The target was the Ecp2 effector protein domain-containing protein from Mycosphaerellaceae.

Target sequence: MQFATTILTLLAATSALAAPVDSNTSSLQARKVAPEQSTCKAYRNDMVNVNESVFIVTLGRPYLGGGRCKELRDKINGVAKVNYMKCSGSSGKTNTKLAIHSDMQGANIANMNRGLKAAYPEIKFNCPTSIYNP

Starting minibinder sequence: QIIFPGDDDGSDYFYFIYQDKDGNYKIDMFIFDDDDDYLFILDLNQEQYDIFMELMEEAKKSSSSEIISALKEEFGKDNKKIYIFRDGDIELIQ

Folding the sequences together gives this model.
């Protein structure tokens, strides 16, 4: 093993910051959502007699302490009904998480991606357009 | 009669509280824990609810894993259901 290998490793690490490929495993990896990307999980909140859809969204945007939360809720609510929304940070605030409570109206469920897009035009959203089957 | 805990406080959890006509408390608590999120559904009498509110005061200075562990150990299985959200799946684990 040579010192030249060490130099290549450093260049590879630099290239890894730009390189596409390997997704994920340790604390630096997997759990960060890249800029312009998102994840979305949804469930029906019928377990406490509320009968709401709930969307759990992680965004590739830093969480800046919740100051934008009302603005974002209002923008989403202009397209898809929002009964309650929680904004939170994850991965050392390098990502934003949203919990969005809507109703079980099919139009609001189908429109949630468009509502999110109204708030974050640069981000790709892929929320379920139907909530898990009972 | 849904009781909300308030606006965004920077925590990694939220909960909704509904008190029914018998005075019992139904609680829907969601905890973001990195890639594995947890949903606790609680059905508590007044004494248990007071304990829950004490736990939530401690939660302000606790990690998600600490909050999850405390809620798993507190309250009996007749008062609690637990779901885990992982990779688009929702699984009842209690």
């Amino acid at each position: 093993m040579q010192f030249a290998t060490t130099i290549l490793t450093l260049l590879a690490a630099t290239s890894a910051l730009a390189a596409p490929v390997d997704s994920n495993t340790s604390s630096l990896q997997a759990r960060k959502v890249a800029p312009e990307q998102s994840t979305c999980k949804a469930y029906r909140n019928d377990m406490v007699n509320v009968n709401e859809s709930v969307f759990i969204v992680t965004l590739g945007r830093p969480y800046l302490g919740g100051g934008r939360c009302k603005e974002l809720r209002d923008k989403i609510n202009g397209v898809a009904k929002v009964n309650y929304m929680k904004c939170s940070g994850s991965s050392g605030k390098t990502n934003t998480k949203l919990a969005i409570h809507s109703d079980m109206q099919g139009a609001n469920i189908a429109n949630m991606n468009r509502g999110l897009k109204a708030a974050y035009p640069e981000i790709k959203f892929n929320c379920p357009t139907s909530i898990y089957n009972p | 009669q849904i009781i909300f805990p308030g606006d965004d406080d920077g925590s990694d959890y939220f909960y909704f509280i509904y008190q029914d006509k018998d005075g019992n408390y139904k609680i829907d608590m969601f905890i973001f824990d990195d890639d594995d999120d947890y949903l606790f559904i609680l059905d508590l009498n007044q004494e248990q609810y007071d304990i829950f509110m004490e736990l939530m005061e401690e939660a302000k200075k606790s990690s998600s894993s600490e909050i999850i562990s405390a809620l798993k150990e507190e309250f009996g299985k007749d008062n609690k259901k637990i779901y885990i959200f992982r990779d688009g799946d929702i699984e009842l684990i209690q």

All structures and effects reported here were computed predictions rather than measurements.

## Variant 1: F14→Y

Substituting F14→Y in the binder's second strand raised predicted affinity. The phenylalanine had rested against target K86, A99 and H101. Tyrosine kept these contacts, reached target Y84 and hydrogen-bonded to H101. The gain plausibly came from adding a hydroxyl beside a polar partner while preserving the ring. Elsewhere, binder Y18 gained contact with target V50, and binder F30 lost contact with target Y43. This variant became the baseline.

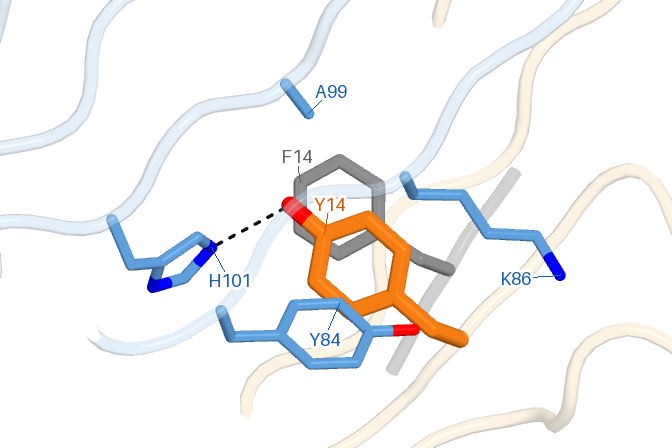
F14→Y beside target Y84, K86, A99 and H101, with the old side chain in gray, the new one in orange and target residues in blue. In every panel, a dashed line is a polar contact in that particular model; the text goes by what most predictions agree on, which may be fewer bonds.

## Variant 2: D37→A and D87→S

The paired substitutions D37→A and D87→S ranked worse than the baseline. Binder D37, in strand 4, had formed a salt bridge with target K97, and the loop residue D87 another with target R31. Alanine made no stable contact, serine only grazed target A30 and R31, and the pose shifted. Losing two charge pairs was a likely cause, although their separate contributions could not be resolved. Neither substitution was kept.

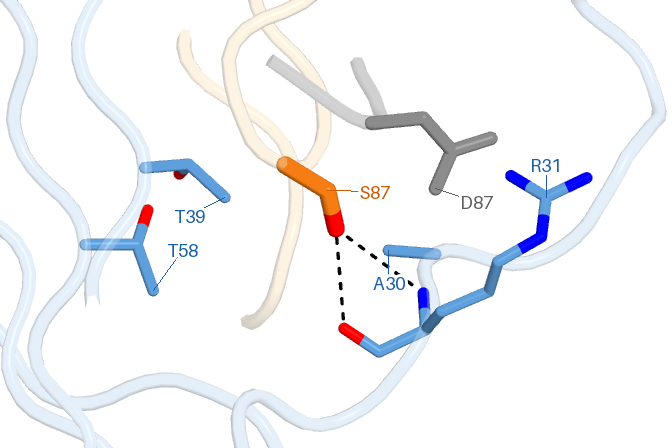
D87→S near target A30, R31, T39 and T58, with the old binder superposed on the new pose.

## Variant 3: Y18→H

Y18→H, in binder strand 2, was predicted to be neutral. Tyrosine had lain against the hydrophobic target loop residues M47, V48 and V50, whereas the smaller, more polar histidine merely brushed V48 in a shifted pose. That packing therefore seemed dispensable in this background. The baseline retained Y18.

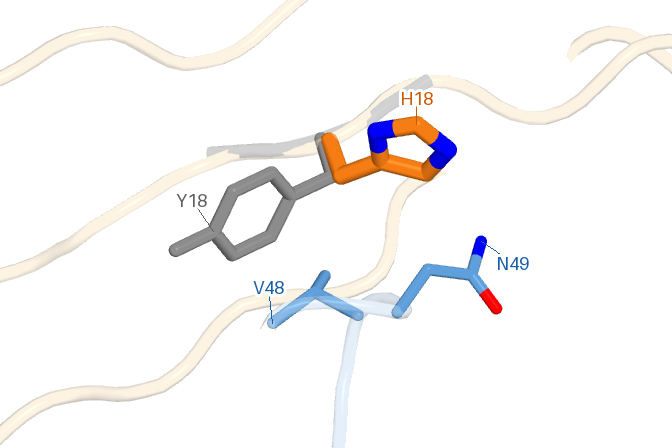
Y18→H near target V48 and N49, with the old binder superposed on the new pose.

## Variant 4: Q1→A

Predicted affinity was essentially unchanged by Q1→A at the binder's N-terminus. Neither glutamine nor alanine made a persistent contact with the target, consistent with a terminal side chain that contributed little to the interface. The substitution was not adopted.

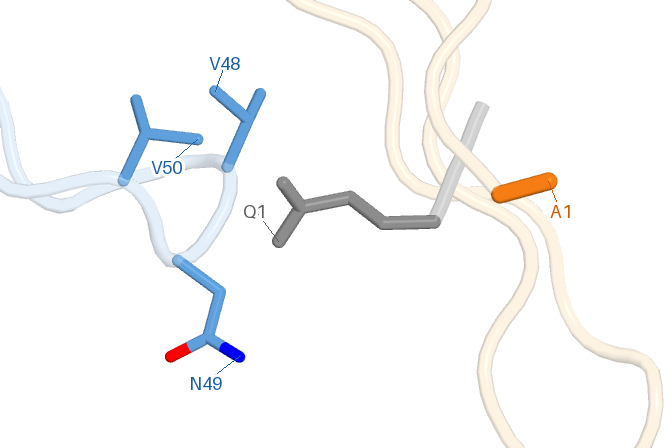
Q1→A with target V48, N49 and V50.

## Variant 5: P5→K and Y49→L

Together, P5→K in binder strand 1 and Y49→L in helix 1 were predicted to be beneficial. Proline had only skimmed target Y84, and lysine made no lasting contact, nor did either residue at position 49. Nearby, binder D7 gained packing and a hydrogen bond with target Y84 and a salt bridge with target K86, while binder D87 lost its salt bridge to target R31. Removing the proline may have let the following loop settle differently, but neither substitution was tested alone. Both entered the baseline.

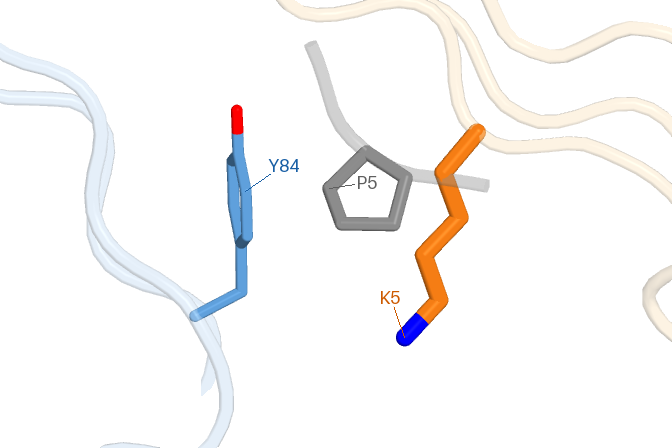
P5→K near target Y84.

## Variant 6: L42→E

With L42→E in binder strand 4, predicted affinity fell sharply. Neither side chain had a stable target contact, yet the binder adopted a different pose, so direct contacts did not explain the loss. Leucine may have supported the binder's own hydrophobic core, where a carboxylate would be poorly accommodated. L42 was retained.

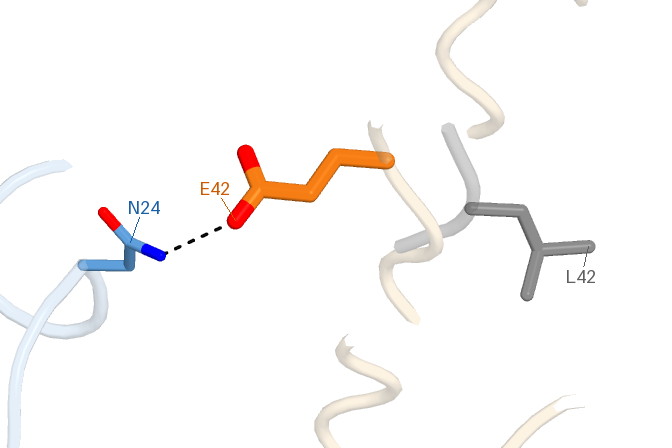
L42→E with target N24, the old binder being superposed on the new pose.

## Variant 7: Y38→F

The Y38→F variant ranked worse. This strand 4 position of the binder did not engage the target with either ring, but removal of the hydroxyl was accompanied by a different pose. The contacts offered no explanation, and the baseline kept its tyrosine.

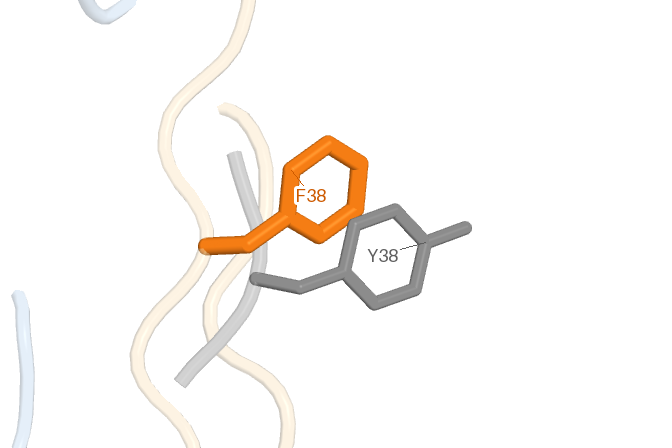
Y38→F with the old binder superposed on the new pose and no target residue close enough to draw.

## Variant 8: K26→R

K26→R, in binder strand 3, lowered predicted affinity. Lysine had packed against target M47 and V48, while arginine instead hydrogen-bonded to the backbone of target D46. The pose shifted, and binder D7 lost its packing with target Y84 and its salt bridge to K86. Since the charge was conserved, the slender aliphatic chain of lysine may have suited this hydrophobic loop better than a broad guanidinium group. The substitution was discarded.

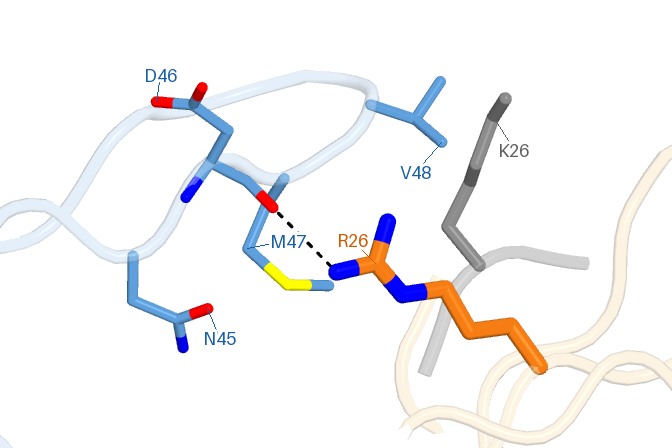
K26→R beside target N45, D46, M47 and V48.

## Variant 9: F85→Y

F85→Y, in binder strand 5, was predicted to be deleterious. Phenylalanine had contacted target K41, Y43 and I56, but tyrosine held only Y43 as the pose shifted. In contrast to the hydroxyl at binder position 14, this one found no hydrogen-bonding partner on the target and may have displaced the ring from a largely nonpolar site. F85 remained in the baseline.

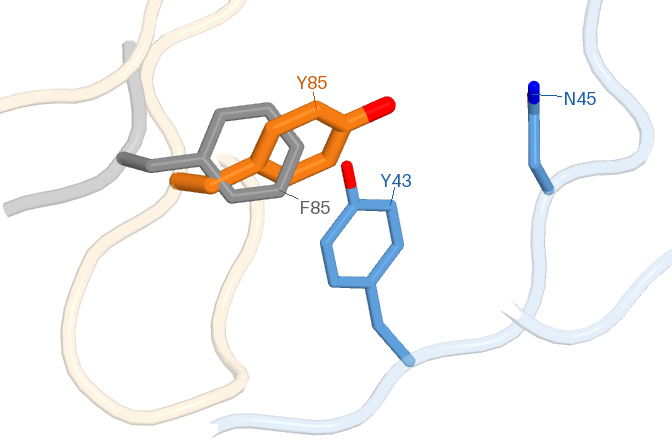
F85→Y near target Y43 and N45, with the old binder superposed on the new pose.

## Variant 10: D28→Q

Predicted affinity rose substantially with D28→Q in binder strand 3. Aspartate had hydrogen-bonded to target N45, and glutamine kept that bond while also packing against target V48. In the shifted pose, binder I41 met target V48, binder Y83 met target M47 and binder F30 met target H101. The D7 salt bridge to target K86 and the D12 hydrogen bond to target S88 were among the binder contacts lost. A longer, uncharged side chain probably satisfied N45 while letting the sheet sit against the hydrophobic loop. This variant became the baseline.

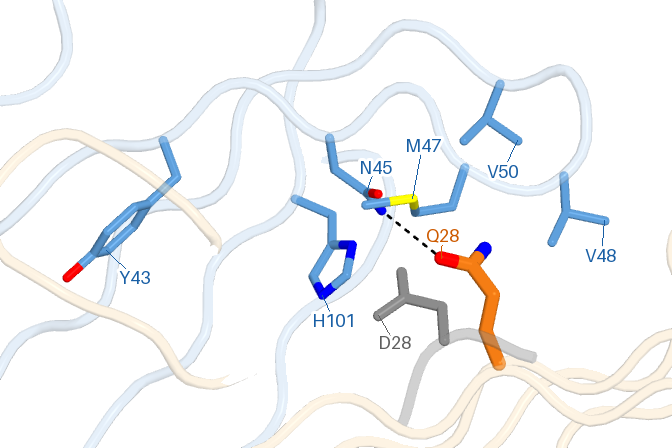
D28→Q among target Y43, N45, M47, V48, V50 and H101.

## Variant 11: F30→E

Introducing F30→E into binder strand 3 gave a variant that ranked far worse. The ring had packed against target H101, whereas glutamate hydrogen-bonded to target Y43. The pose shifted, and binder Q28, I41 and Y83 lost their packing against target V48 or M47. Several new hydrogen bonds evidently did not compensate for replacing an aromatic ring with a charge in the middle of the interface. F30 was kept.

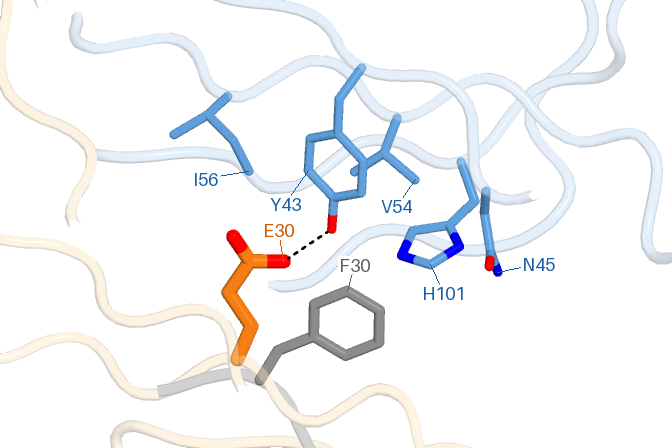
F30→E among target Y43, N45, V54, I56 and H101.

## Variant 12: F32→Y and D89→V

The combination of F32→Y in binder strand 3 and D89→V in strand 6 was predicted to be strongly deleterious. F32 had rested on target K97 and A99. In a different pose, Y32 contacted target Y84, K86, A99 and H101 and hydrogen-bonded to H101, taking the site that binder Y14 had occupied. D89 had only grazed target Y43, and valine made no stable contact. The new tyrosine may have favored a poorer register, but the substitutions were not separated, and both were dropped.

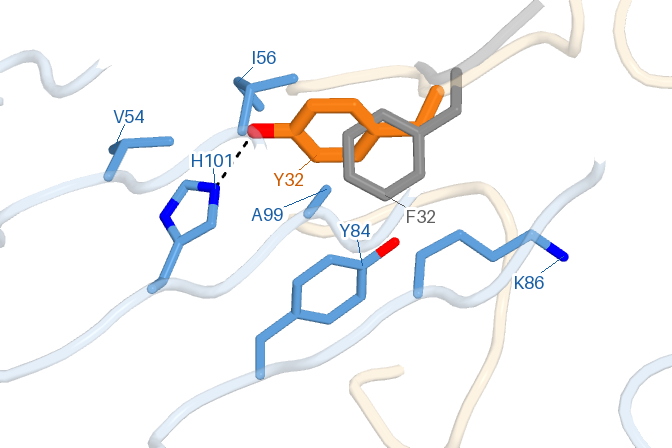
F32→Y with target V54, I56, Y84, K86, A99 and H101, the old binder being superposed on the new pose.

## Variant 13: S11→K

S11→K, in the binder's acidic loop, caused a large fall in predicted affinity. Serine had made both a backbone and a side-chain hydrogen bond with target K86, and lysine preserved only the backbone bond. Binder I90 also lost contact with target N45. Placing a positive charge next to K86 was a plausible source of the penalty. The baseline was unchanged.

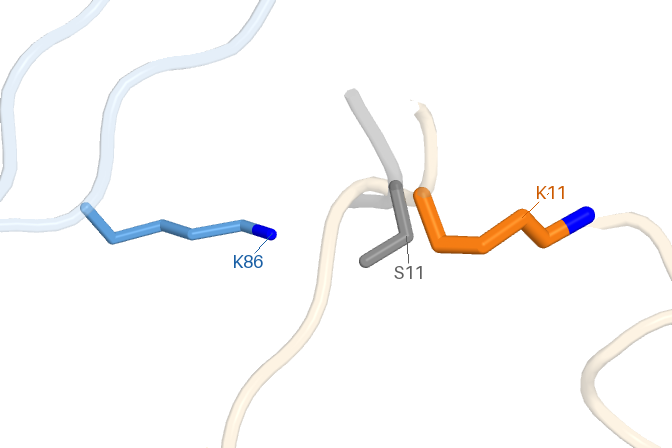
S11→K beside target K86.

## Variant 14: S11→I and D89→N

A variant carrying S11→I and D89→N ranked about level with the baseline. Isoleucine, like lysine, kept only the backbone hydrogen bond to target K86, and binder N89 brushed target Y43 as aspartate had. Binder D7 regained its salt bridge to K86. This suggested that the lysine at position 11 had been penalized more for its charge than for the lost serine hydroxyl, although compensation by D89→N could not be excluded. Neither substitution was carried forward.

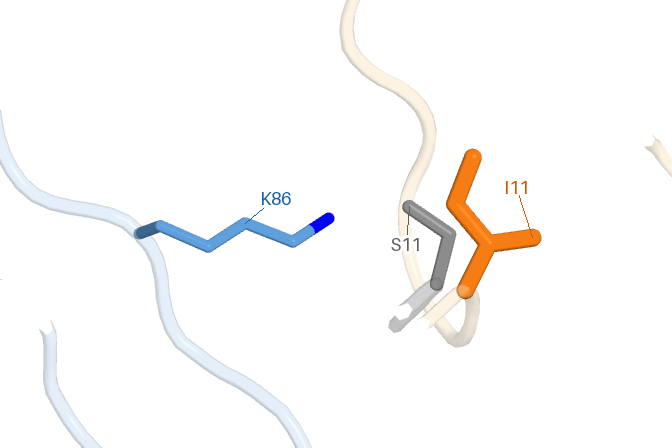
S11→I beside target K86, with the old binder superposed on the new pose.

## Variant 15: Y18→E

Y18→E was predicted to be highly deleterious. Binder Y18 had packed against target V48 and V50. Glutamate contacted target M47, V48 and N49 and hydrogen-bonded to the backbone of the last two, but the pose shifted and binder F30 left target H101. Because histidine had been tolerated in an earlier baseline, a negative charge beside the hydrophobic loop was a likelier cause than loss of tyrosine packing. Y18 was retained.

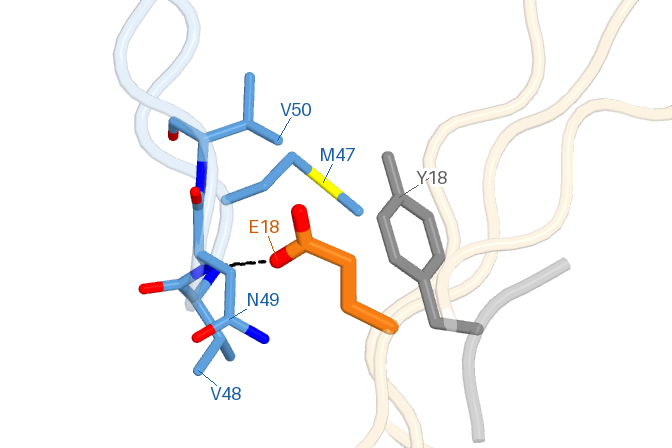
Y18→E beside target M47, V48, N49 and V50.

## Variant 16: D8→E and K26→W

Predicted affinity dropped steeply when D8→E in the binder's acidic loop was combined with K26→W in strand 3. Glutamate maintained the backbone hydrogen bond to target K86, and tryptophan contacted target V48 as lysine had. Elsewhere, binder I90 lost target N45 and binder D34 gained a hydrogen bond to the backbone of target S91. These small differences did not account for the size of the effect, which could not be assigned to either substitution. Both were discarded.

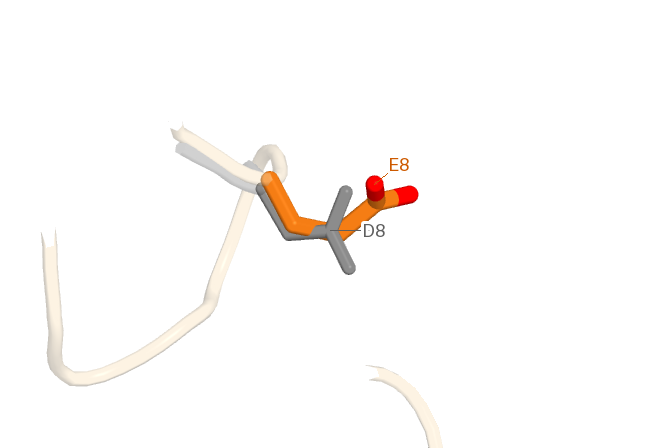
D8→E, with no target residue close enough to draw.

## Variant 17: I41→L

The I41→L variant, altered in binder strand 4, ranked much worse. Isoleucine had packed against target M47 and V48, while leucine reached only M47. The pose shifted, and binder I90 lost target Y43 and N45. As the two side chains are isomers, shape probably mattered, with the β-branched isoleucine better suited to the strand and the target loop. I41 stayed in the baseline.

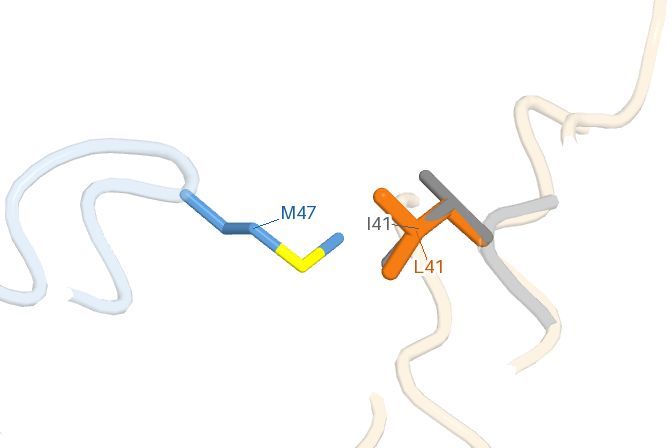
I41→L beside target M47, with the old binder superposed on the new pose.

## Variant 18: Y14→K and D87→V

Y14→K in binder strand 2, together with the loop substitution D87→V, ranked far worse, and the binder could not be placed reliably on the target. New contacts therefore could not be assigned. Y14 had packed against target Y84, K86, A99 and H101 and hydrogen-bonded to H101, whereas D87 had no stable contact in this baseline. Replacing the ring with a positive charge near K86 was the likelier cause, though it was not isolated. Neither substitution was kept.

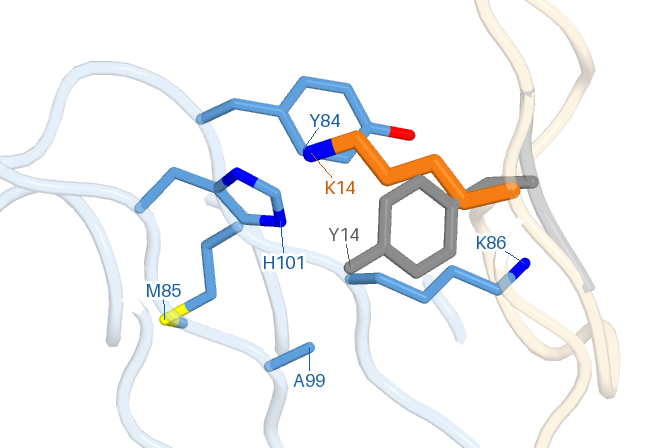
Y14→K with target Y84, M85, K86, A99 and H101, the variant being superposed on the earlier design's pose.

## Final design and target preferences

The best design was variant 10, which carried P5→K, F14→Y, D28→Q and Y49→L. It ranked far better than the starting binder, and its interface was predicted with confidence.

Final sequence: QIIFKGDDDGSDYYYFIYQDKDGNYKIQMFIFDDDDDYLFILDLNQEQLDIFMELMEEAKKSSSSEIISALKEEFGKDNKKIYIFRDGDIELIQ

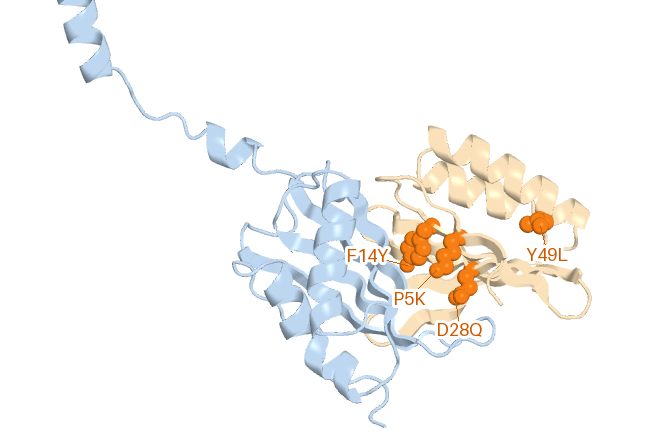
The final complex, with the target in pale blue, the binder in pale orange and side chains that differ from the start as orange spheres.

The predictions favored aromatic binder residues against the target's strands. These were tyrosine at 14, covering target Y84, K86, A99 and H101 and hydrogen-bonding to H101, and phenylalanine at 30 against H101 and at 85 against target Y43. Binder F16, F32 and I90 extended this packing. At target N45 and the M47–V50 loop, they favored an uncharged glutamine at binder position 28, isoleucine at 41 and lysine over arginine at 26, with tyrosine or histidine at 18. Around the edges, the favored design paired binder D37 with target K97 and set its acidic loop against target Y63 and K86.

The predictions disfavored glutamate at binder positions 18 and 30, lysine at 11 beside target K86, and a hydroxyl on the ring at 85, which found no partner on the target. They also favored leaving binder Y38 and L42 intact, even though neither made stable contact with the target.